Researcher: The target is the Suppressor of fused-like domain-containing protein from Niastella, and the sequence shown may be one domain of it. The binder is a 77-residue minibinder. How does the starting design sit on the target?
Target sequence: MTGQHLNIITHLTTHFGATPTLLWDPNDEDPQVGCAYFPAEKTGRPWGTLCSVGMSLTPMVLDEHAEDTDTKRAEIVVYVKEDEPDLDDIANKVRWAGAFPFLQEPQTFLGWGHTVHLHDLFRDSELTTLLTLSSIVTADNEPAFQIEGDDVGFIWLTFLTDAEYALKKEQGVNAILDLFGEHQHPVTFDRSRKSYV
Starting binder sequence: MSYVDLSDPKMLRLARWVVRQARAAFLPPGKPELTEEDKREILRSAIKHLIQRHPDPDAKITEEEYERLKRIVDELS

Co-folded model of the target and the binder:
């Protein structure tokens, strides 16, 4: 963790109202994205929160397809049950997602409704695809702090099955939101979630 | 000009989903009820998600639909 990463952790501590209890260091290569864990009891939330640390140090290259709510600086969030056994694996995906836009040629961005399809996302799981959304958690769906005068927003990382990804490709992300509404999709990550399609 | 329409069943289901999930963050076990500020925060979140769902990126919400959404927030409280 560098001084810049520690500054981000300070902002996140203010935002979540708690000091993180677990840290995953960024790798040694650019982009250097770590992860922090904020437990449910410390934040006054019914869930734990994993948040990337360092994605916001580099602005993403937004294009004309960005939504008004997309920010060029962001950190990734995932919500988990208090007793989540797979924190390390989820934190690895958070760090990977935070680096993803900067490793592309040309560089890209993660914004509302974007998907990244992977085959081996979690072992023994139907989930294969990252989906980025504005957070349904009210405190996390507004920009939280600034870096170099730029707003830093949160990107809520959610996960889809292959069948759901196919539906999104055919009918767009609004079809996924309709399924989330129909099935009352939970805020917290569930490795064992069965496809809604 | 396009507007959010809560008579559309898909929009209504989305509104209810957002309100229920956002509400959970404000009512952990042991808290008796939402404050007026809590309800305003939930309402802002719901409006944001409804506009993001709408196919027109410039969609707005009318005063009538805003009041319908407020009633949903109160109902699910």
């Amino acid at each position: 963790m560098t001084g810049q990463h520690l500054n981000i952790i300070t902002h996140l501590t203010t935002h979540f109202g708690a000091t993180p209890t677990l840290l995953w260091d960024p790798n040694d290569e650019d982009p250097q994205v770590g992860c922090a864990y904020f437990p449910a009891e410390k934040t006054g939330r019914p869930w734990g929160t994993l948040c990337s640390v360092g994605m916001s140090l580099t602005p993403m290259v937004l294009d004309e397809h960005a939504e008004d709510t997309d920010t060029k600086r962001a950190e990734i969030v995932v919500y988990v049950k208090e007793d989540e056994p797979d924190l390390d694996d989820i934190a690895n995906k958070v760090r990977w997602a935070g680096a993803f836009p900067f490793l592309q040629e040309p560089q890209t961005f993660l914004g509302w409704g974007h998907t990244v399809h992977l085959h081996d996302l979690f072992r023994d799981s139907e989930l294969t695809t990252l989906l980025t959304l504005s957070s349904i958690v009210t405190a996390d769906n507004e920009p939280a702090f600034q870096i170099e005068g730029d707003d830093v927003g949160f990107i809520w990382l959610t996960f889809l099955t292959d069948a759901e990804y196919a539906l999104k490709k055919e009918q767009g992300v609004n079809a996924i939101l309709d399924l989330f509404g129909e099935h009352q999709h939970p805020v917290t990550f569930d490795r064992s979630r069965k496809s809604y399609v | 000009m396009s507007y959010v329409d809560l008579s559309d069943p898909k929009m209504l289901r989305l509104a209810r989903w957002v309100v229920r999930q956002a509400r959970a963050a404000f009512l952990p076990p042991g808290k008796p009820e939402l404050t007026e500020e809590d309800k305003r925060e939930i309402l802002r979140s719901a409006i944001k998600h409804l506009i993001q769902r709408h196919p027109d990126p410039d969609a707005k919400i009318t005063e009538e639909e805003y009041e319908r959404l407020k009633r949903i927030v109160d109902e699910l409280s």

Modeller: The model can't place it with any confidence, so there are no trustworthy contacts to describe yet. The starting design is the first reference, and each trial is compared with the best design so far. Structures and outcomes alike are computed: the verdicts on binding reflect how good the interface looks to the model, and no experiment backs them.

Researcher: Trial 1 is H49N, on the binder's second helix. It exchanges an aromatic, ring-bearing side chain for a small polar amide. What happens?

Modeller: Predicted binding is weaker, so His49 stays. Neither version is placed reliably, so no contacts explain the drop. The substitution does remove a ring and shorten the side chain, but what that costs at the interface can't be read here.

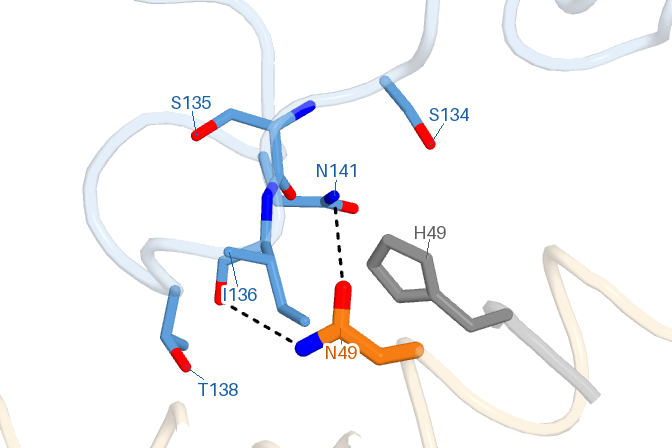
Close-up of H49N, with the old side chain in gray, the new one in orange and the target's Ser134, Ser135, Ile136, Thr138 and Asn141 in blue. The close-ups each come from a single predicted structure, whose polar contacts are dashed; the text goes by what most predictions agree on, which may be fewer bonds.

Researcher: Trial 2 is K10W/A24E, both on the first helix. One substitution trades a positive charge for a large aromatic; the other puts a negative charge where there was a small methyl group.

Modeller: The pair is less likely to bind, by the model, and the reference is unchanged. Again there is no dependable pose on either side of the comparison. Both changes alter size and charge, and nothing separates their effects.

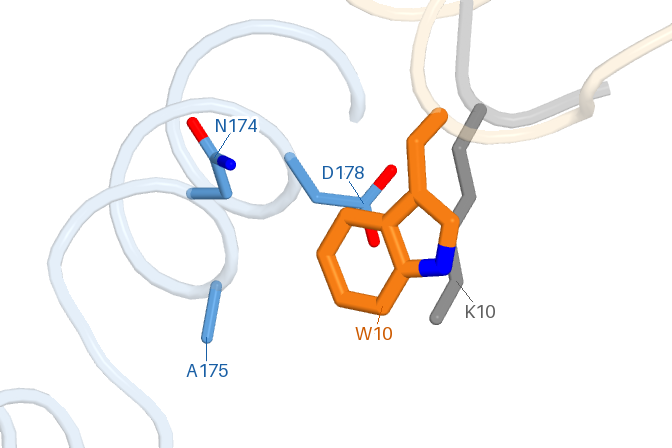
Close-up of K10W beside the target's Asn174, Ala175 and Asp178.

Researcher: Trial 3 is R53K, on the second helix. The positive charge stays, but the head group changes from a broad guanidinium to a compact amine. Does that matter?

Modeller: Predicted binding is weaker, and Arg53 is kept. Since charge is conserved, charge alone doesn't seem to account for the result. With both poses uncertain, the contacts can't say what does.

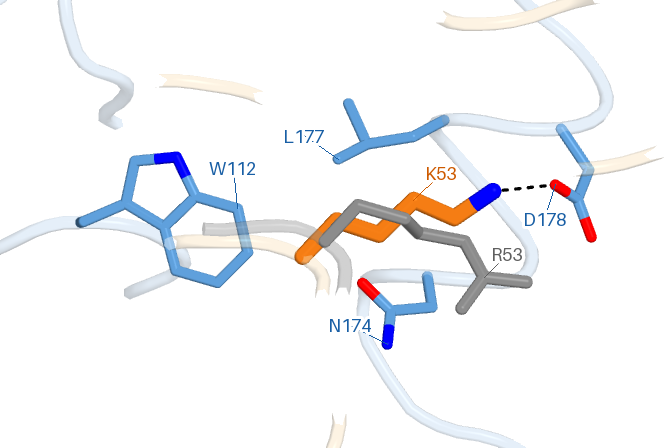
Close-up of R53K beside the target's Trp112, Asn174, Leu177 and Asp178.

Researcher: Trial 4 is W17V/F26Y, on the first helix. Trp17 becomes a much smaller aliphatic residue, while Phe26 keeps its ring and gains a hydroxyl.

Modeller: This one also comes out less likely to bind, by the model, so both original aromatics remain. The loss of tryptophan's large surface may contribute, but that is only an inference: no reliable contacts exist before or after, and the two substitutions arrive together.

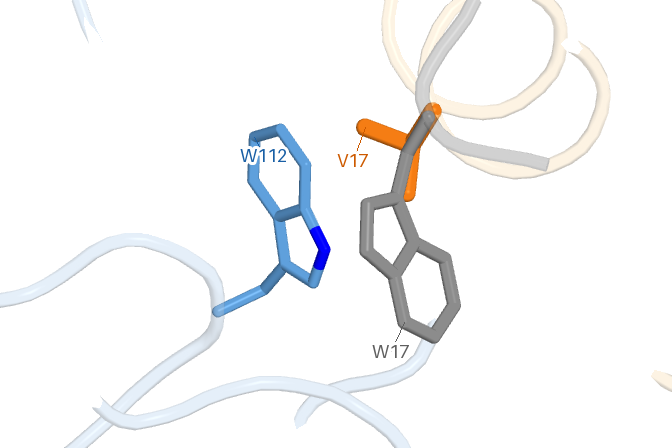
Close-up of W17V, with the old binder laid onto the new pose, beside the target's Trp112.

Researcher: Trial 5 is K48R/P57K. Position 48 is on the second helix and keeps its positive charge; position 57 is in a loop and swaps a rigid proline for a flexible, charged lysine.

Modeller: Predicted binding is stronger, and both substitutions are carried forward in a new reference. The complex now has a pose worth reading. Arg48 lies against the target's Thr69, Asn141 and Glu142, and its side chain hydrogen-bonds to both the backbone and the side chain of Asn141. Lys57 only grazes the target's Glu67. Arginine's several hydrogen-bonding groups plausibly suit this polar patch, though the trial doesn't isolate either substitution.

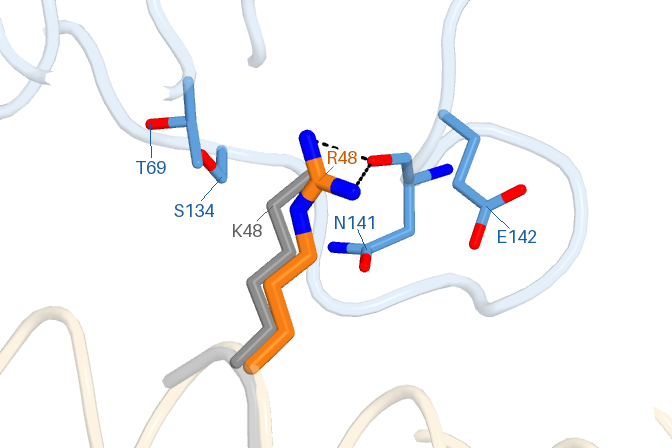
Close-up of K48R beside the target's Thr69, Ser134, Asn141 and Glu142.

Researcher: Trial 6 is Q21R/R44M. Gln21 on the first helix gains a charge, and Arg44 on the second loses one. What were they doing in the reference?

Modeller: Predicted binding is much weaker, and neither substitution is kept. In the reference, Gln21 rests against the target's Ile136, and Arg44 forms a salt bridge with the target's Glu142. With the pair in place, the confident pose disappears. Methionine is uncharged and can't replace that salt bridge, which may be part of the cost; the share due to Q21R is unknown.

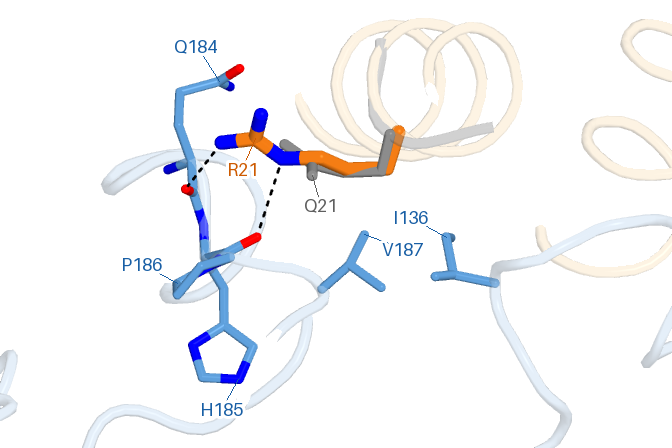
Close-up of Q21R beside the target's Ile136, Gln184, His185, Pro186 and Val187.

Researcher: Trial 7 is Q21N/R53S. Asn21 keeps the amide on a shorter side chain, and Ser53 is small and neutral in place of arginine.

Modeller: It is less likely to bind, by the model, and the reference stands. Before the change, Arg53 contacts the target's Asn174 and Leu177 and makes a salt bridge with Asp178, while its own backbone hydrogen-bonds to Asn174. Gln21 touches Ile136. Afterwards none of this can be placed reliably. Serine has no charge to offer Asp178, a likely but unisolated reason.

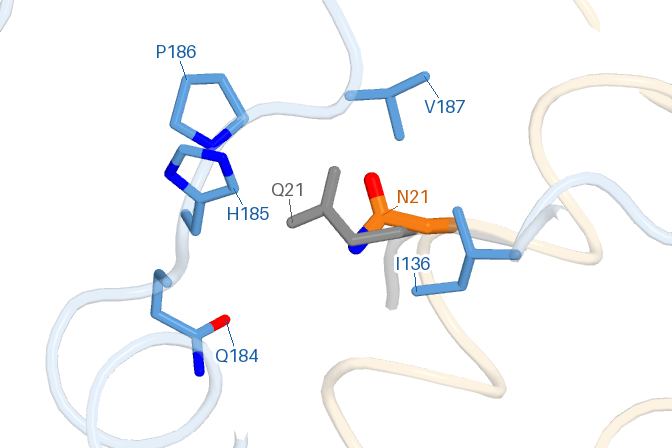
Close-up of Q21N beside the target's Ile136, Gln184, His185, Pro186 and Val187.

Researcher: Trial 8 is R48L/H49A, neighbours on the second helix. Both polar side chains become plain hydrocarbons, one medium-sized and one tiny.

Modeller: Predicted binding is far weaker, so Arg48 and His49 both stay. Arg48 gives up its hydrogen bonds to Asn141 and its contacts with Thr69 and Glu142; His49 gives up a side-chain hydrogen bond to the backbone of the target's Ser135. Neither leucine nor alanine has a side chain able to hydrogen-bond, which probably hurts here, and the pose is no longer dependable.

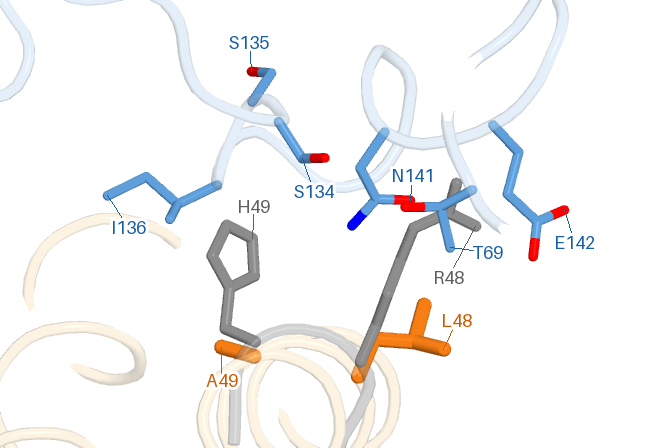
Close-up of R48L/H49A beside the target's Thr69, Ser134, Ser135, Ile136, Asn141 and Glu142.

Researcher: Trial 9 is Q21E/P28L. Glu21 is close to glutamine in size but negatively charged. Leu28 replaces a proline in the loop after the first helix.

Modeller: By the model it is less likely to bind, and the reference keeps Gln21 and Pro28. Those two had been touching the target's Ile136 and Gly44 respectively, and neither contact survives in a trustworthy pose. A negative charge gains nothing from the hydrophobic Ile136, which may count against Glu21, but P28L could be responsible instead.

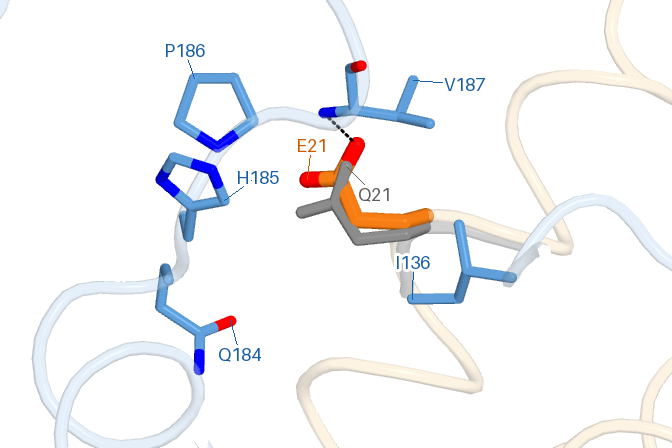
Close-up of Q21E beside the target's Ile136, Gln184, His185, Pro186 and Val187.

Researcher: Trial 10 is A25G/Q52V. The first trims a methyl group from the first helix; the second replaces an amide on the second helix with a branched hydrocarbon.

Modeller: Predicted binding is much weaker, and nothing is carried forward. In the reference, Ala25 sits against the target's Trp47. Gln52 hydrogen-bonds to Thr69 and Ser134 and lies against Trp112. Valine's side chain can't make hydrogen bonds, so it probably serves this mixed polar and aromatic spot poorly. The contribution of A25G can't be separated.

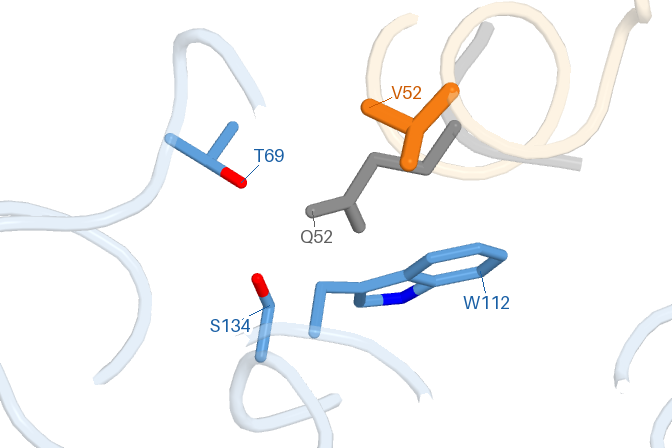
Close-up of Q52V beside the target's Thr69, Trp112 and Ser134.

Researcher: Trial 11 is H49N/H54S. Asn49 returns, now against a reference with a readable pose, together with a small polar serine in the loop.

Modeller: Far less likely to bind, by the model; both histidines stay. His49 hydrogen-bonds to the backbone of Ser135, while His54 has no lasting contact with the target. Asparagine can hydrogen-bond too, but it is shorter and has no ring, so polarity alone may not be enough at position 49. H54S still can't be ruled out as a contributor.

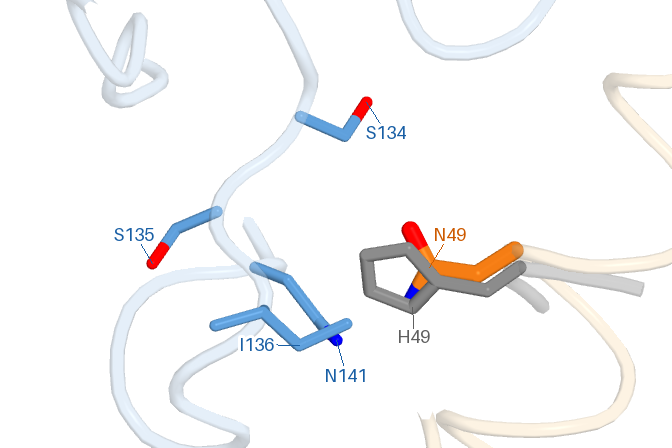
Close-up of H49N beside the target's Ser134, Ser135, Ile136 and Asn141.

Researcher: Trial 12 is A24K alone. A small side chain on the first helix becomes long and positively charged. Ala24 is already beside the target's Trp47, so what does lysine do there?

Modeller: Predicted binding is much stronger, and A24K joins the reference. Lys24 still contacts Trp47, and elsewhere Lys57 settles more firmly against Glu67. A longer side chain may cover more of the tryptophan, but the listed contacts hardly account for so large a gain. As the only substitution, A24K does earn the credit.

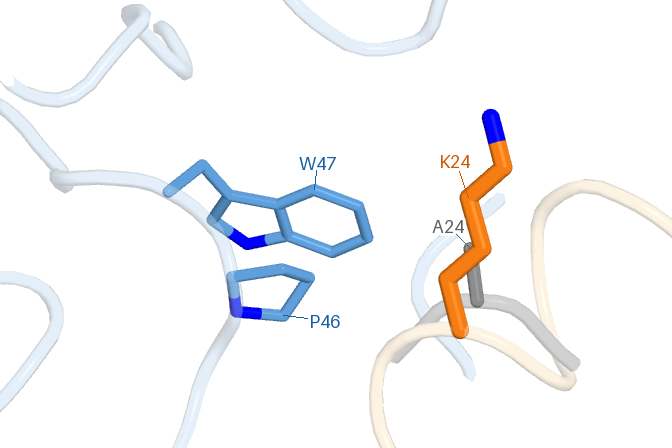
Close-up of A24K beside the target's Pro46 and Trp47.

Researcher: Trial 13 is F26L/H49Q. Leu26 stays hydrophobic without the ring, and Gln49 stays polar without the ring.

Modeller: Predicted binding is far weaker, and the reference holds. Phe26 had been against the target's Thr138; Leu26 finds no stable partner. Gln49 keeps the contact with Ile136 that His49 had, but not the hydrogen bond to the Ser135 backbone. Losing aromatic surface at both positions may matter, though the two effects are entangled.

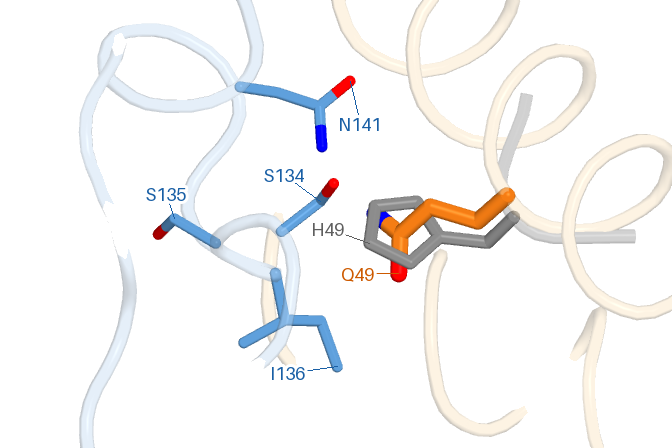
Close-up of H49Q beside the target's Ser134, Ser135, Ile136 and Asn141.

Researcher: Trial 14 is R48L/H49W. Leucine at 48 is now paired with a large aromatic at 49, rather than with alanine.

Modeller: Predicted binding is essentially unchanged, so the reference stays as it is. Leu48 merely brushes Asn141, losing arginine's backbone hydrogen bond there and its contacts with Thr69 and Glu142. Trp49 loses the hydrogen bond to Ser135 but reaches the target's Trp112, Leu133, Ile136 and Trp156. Elsewhere, Arg13 leaves Glu182, Gln52 loses its hydrogen bond to Ser134, and Asp58 is no longer close to the similarly charged Asp68. The new hydrophobic contact may roughly offset the lost polar ones.

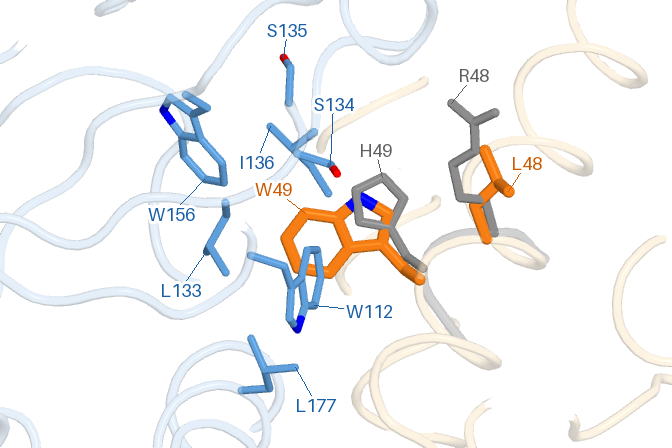
Close-up of R48L/H49W beside the target's Trp112, Leu133, Ser134, Ser135, Ile136, Trp156 and Leu177.

Researcher: Trial 15 is S45D/K57M. A negative charge enters the second helix, and the loop loses a positive one.

Modeller: It is much less likely to bind, by the model, and neither substitution is kept. Ser45 had touched Thr138 and hydrogen-bonded to Asn141, and Lys57 had sat against Glu67. The variant has no reliable pose. Methionine gives up the charge that suits acidic Glu67, a plausible part of the loss, but S45D may weigh as much or more.

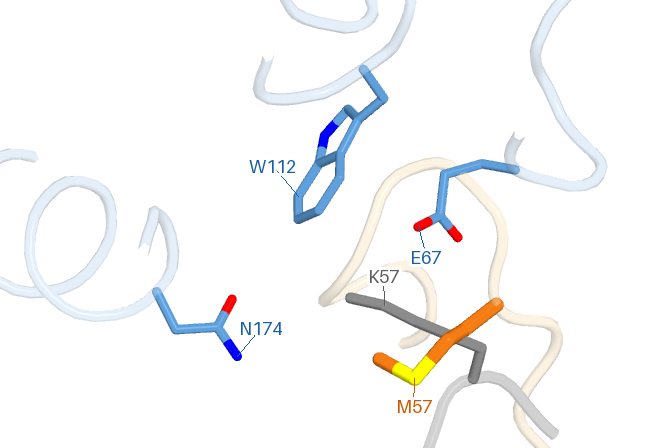
Close-up of K57M, laid onto the earlier design's pose, beside the target's Glu67, Trp112 and Asn174.

Researcher: Trial 16 is L14F/S45I. Position 14 on the first helix gains a ring, and position 45 on the second goes from small and polar to hydrophobic.

Modeller: Predicted binding is stronger, and both substitutions enter the reference. Phe14 keeps leucine's contact with the target's Leu177. Ile45 gives up the hydrogen bond to Asn141 but touches Ile136 as well as Thr138. Gln52 also gains a hydrogen bond to Trp112, and Arg53 gains contact with Trp112 plus a side-chain hydrogen bond to the Asn174 backbone. Against that, Arg13 loses Glu182 and Lys57 loses Glu67, while Asp58 moves clear of Asp68. Added hydrophobic surface probably helps, with the credit shared.

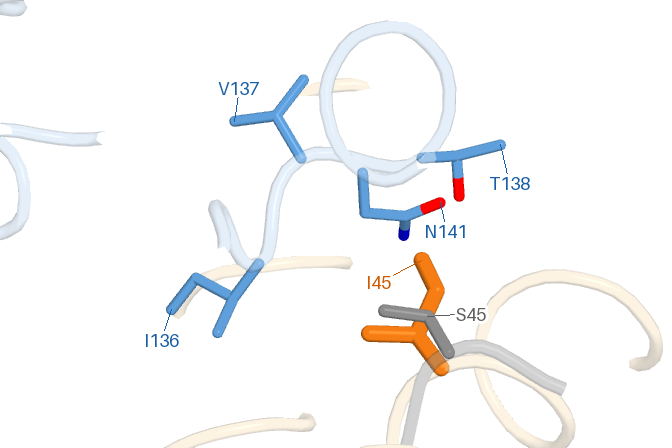
Close-up of S45I beside the target's Ile136, Val137, Thr138 and Asn141.

Researcher: Trial 17 is A22K/K24Y, on the first helix. One position gains a long charged chain, and the other exchanges its lysine for an aromatic.

Modeller: Predicted binding is weaker, and Ala22 and Lys24 remain. The new side chains do make contacts: Lys22 hydrogen-bonds to the backbone of Ser135, Thr138 and Asp140 and lies against Ile136, which Ala22 only skimmed, while Tyr24 meets Pro46 as well as Trp47. But the binder shifts. Trp17 swaps Ile136 for Val137, Pro29 picks up Thr43 and Gly44, Gln21 loses Ile136, and Phe26 loses Thr138. The local gains may not repay those losses.

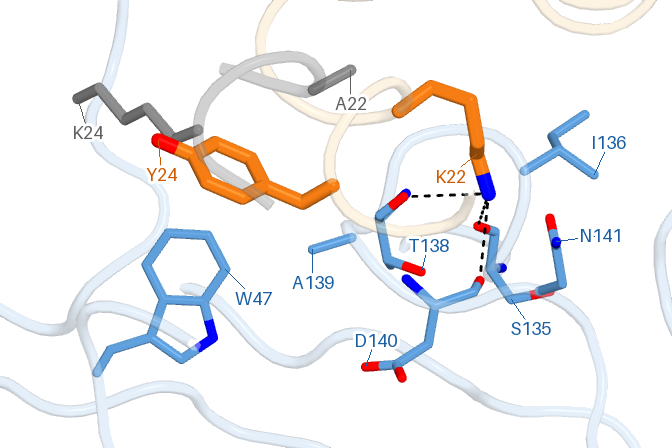
Close-up of A22K/K24Y beside the target's Trp47, Ser135, Ile136, Thr138, Ala139, Asp140 and Asn141.

Researcher: Trial 18 is A25P/R44K. A proline enters the first helix, and position 44 keeps its positive charge in a different head group.

Modeller: Predicted binding is much weaker, and the reference is retained. Pro25 still meets Trp47 and Lys44 still forms the salt bridge with Glu142, so the direct contacts don't explain the fall. The pose shifts, though, and Trp112 loses both its hydrogen bond with Gln52 and its contact with Arg53. Proline tends to disturb helices, which may contribute.

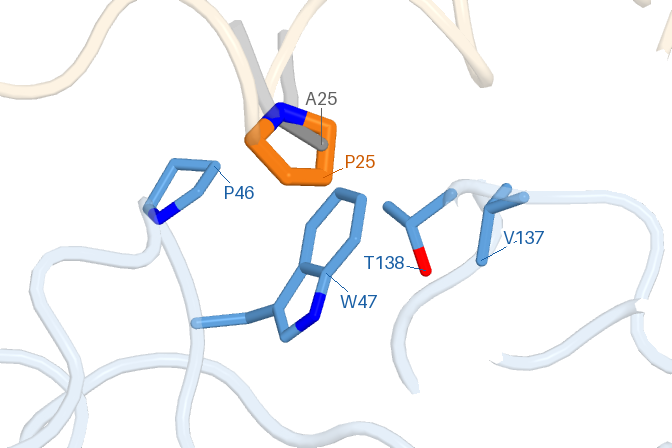
Close-up of A25P beside the target's Pro46, Trp47, Val137 and Thr138.

Researcher: Which design is the overall best, and what does it carry?

Modeller: It is the reference set in trial 16, with L14F, A24K, S45I, K48R and P57K. By the model it is far more likely to bind than the starting design, and its pose is confident.
Final binder sequence: MSYVDLSDPKMLRFARWVVRQARKAFLPPGKPELTEEDKREILRIAIRHLIQRHPDKDAKITEEEYERLKRIVDELS

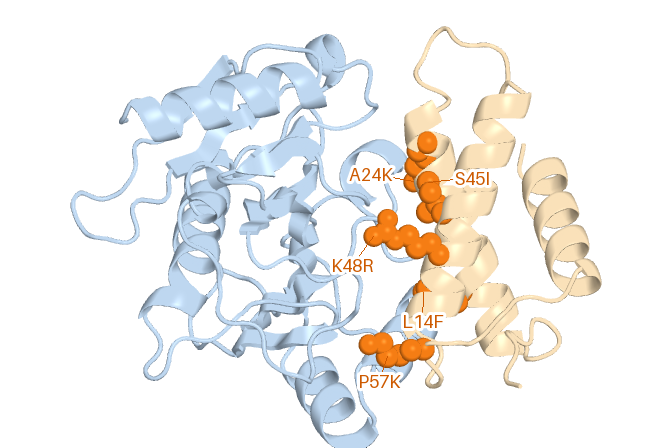
The whole final complex, with the target in pale blue, the binder in pale orange and the side chains that differ from the start as orange spheres.

Researcher: What, then, does this target want from a binder?

Modeller: The predictions favor two helices that combine a hydrophobic core with well-placed polar groups. On the first helix, Trp17 is the broadest contact, meeting Ile136, Trp156, Phe180 and His185 among others. Phe14 meets Leu177, and Phe26 meets Thr138. Aromatics look suitable at all three, and the smaller replacements tried at 17 and 26 fare worse, always alongside another change. Position 24 favors lysine beside Trp47, the clearest single lesson. Gln21 and Ala25 are best left alone, since every trial that alters them does worse, though never in isolation.

On the second helix, positive charge suits position 44, facing Glu142, and position 53, facing Asp178. Arginine is the safer choice at both, because the lysine variants also lose ground, with R44K confounded by A25P. Gln52 supplies hydrogen bonds near Trp112. Position 45 appears to favor a hydrophobic side chain over aspartate. Arg48 serves Asn141, yet leucine there is tolerated when tryptophan sits at 49. Position 49 itself favors histidine, or perhaps that large aromatic, over asparagine, glutamine or alanine. In the loop, Lys57 forms a salt bridge with Asp68, so a positive charge is a sensible choice.

What to avoid, on these predictions, is stripping charge from the arginines that face acidic residues, putting proline or glycine at 25, or accepting new contacts that shift the whole binder off Ile136 and Thr138.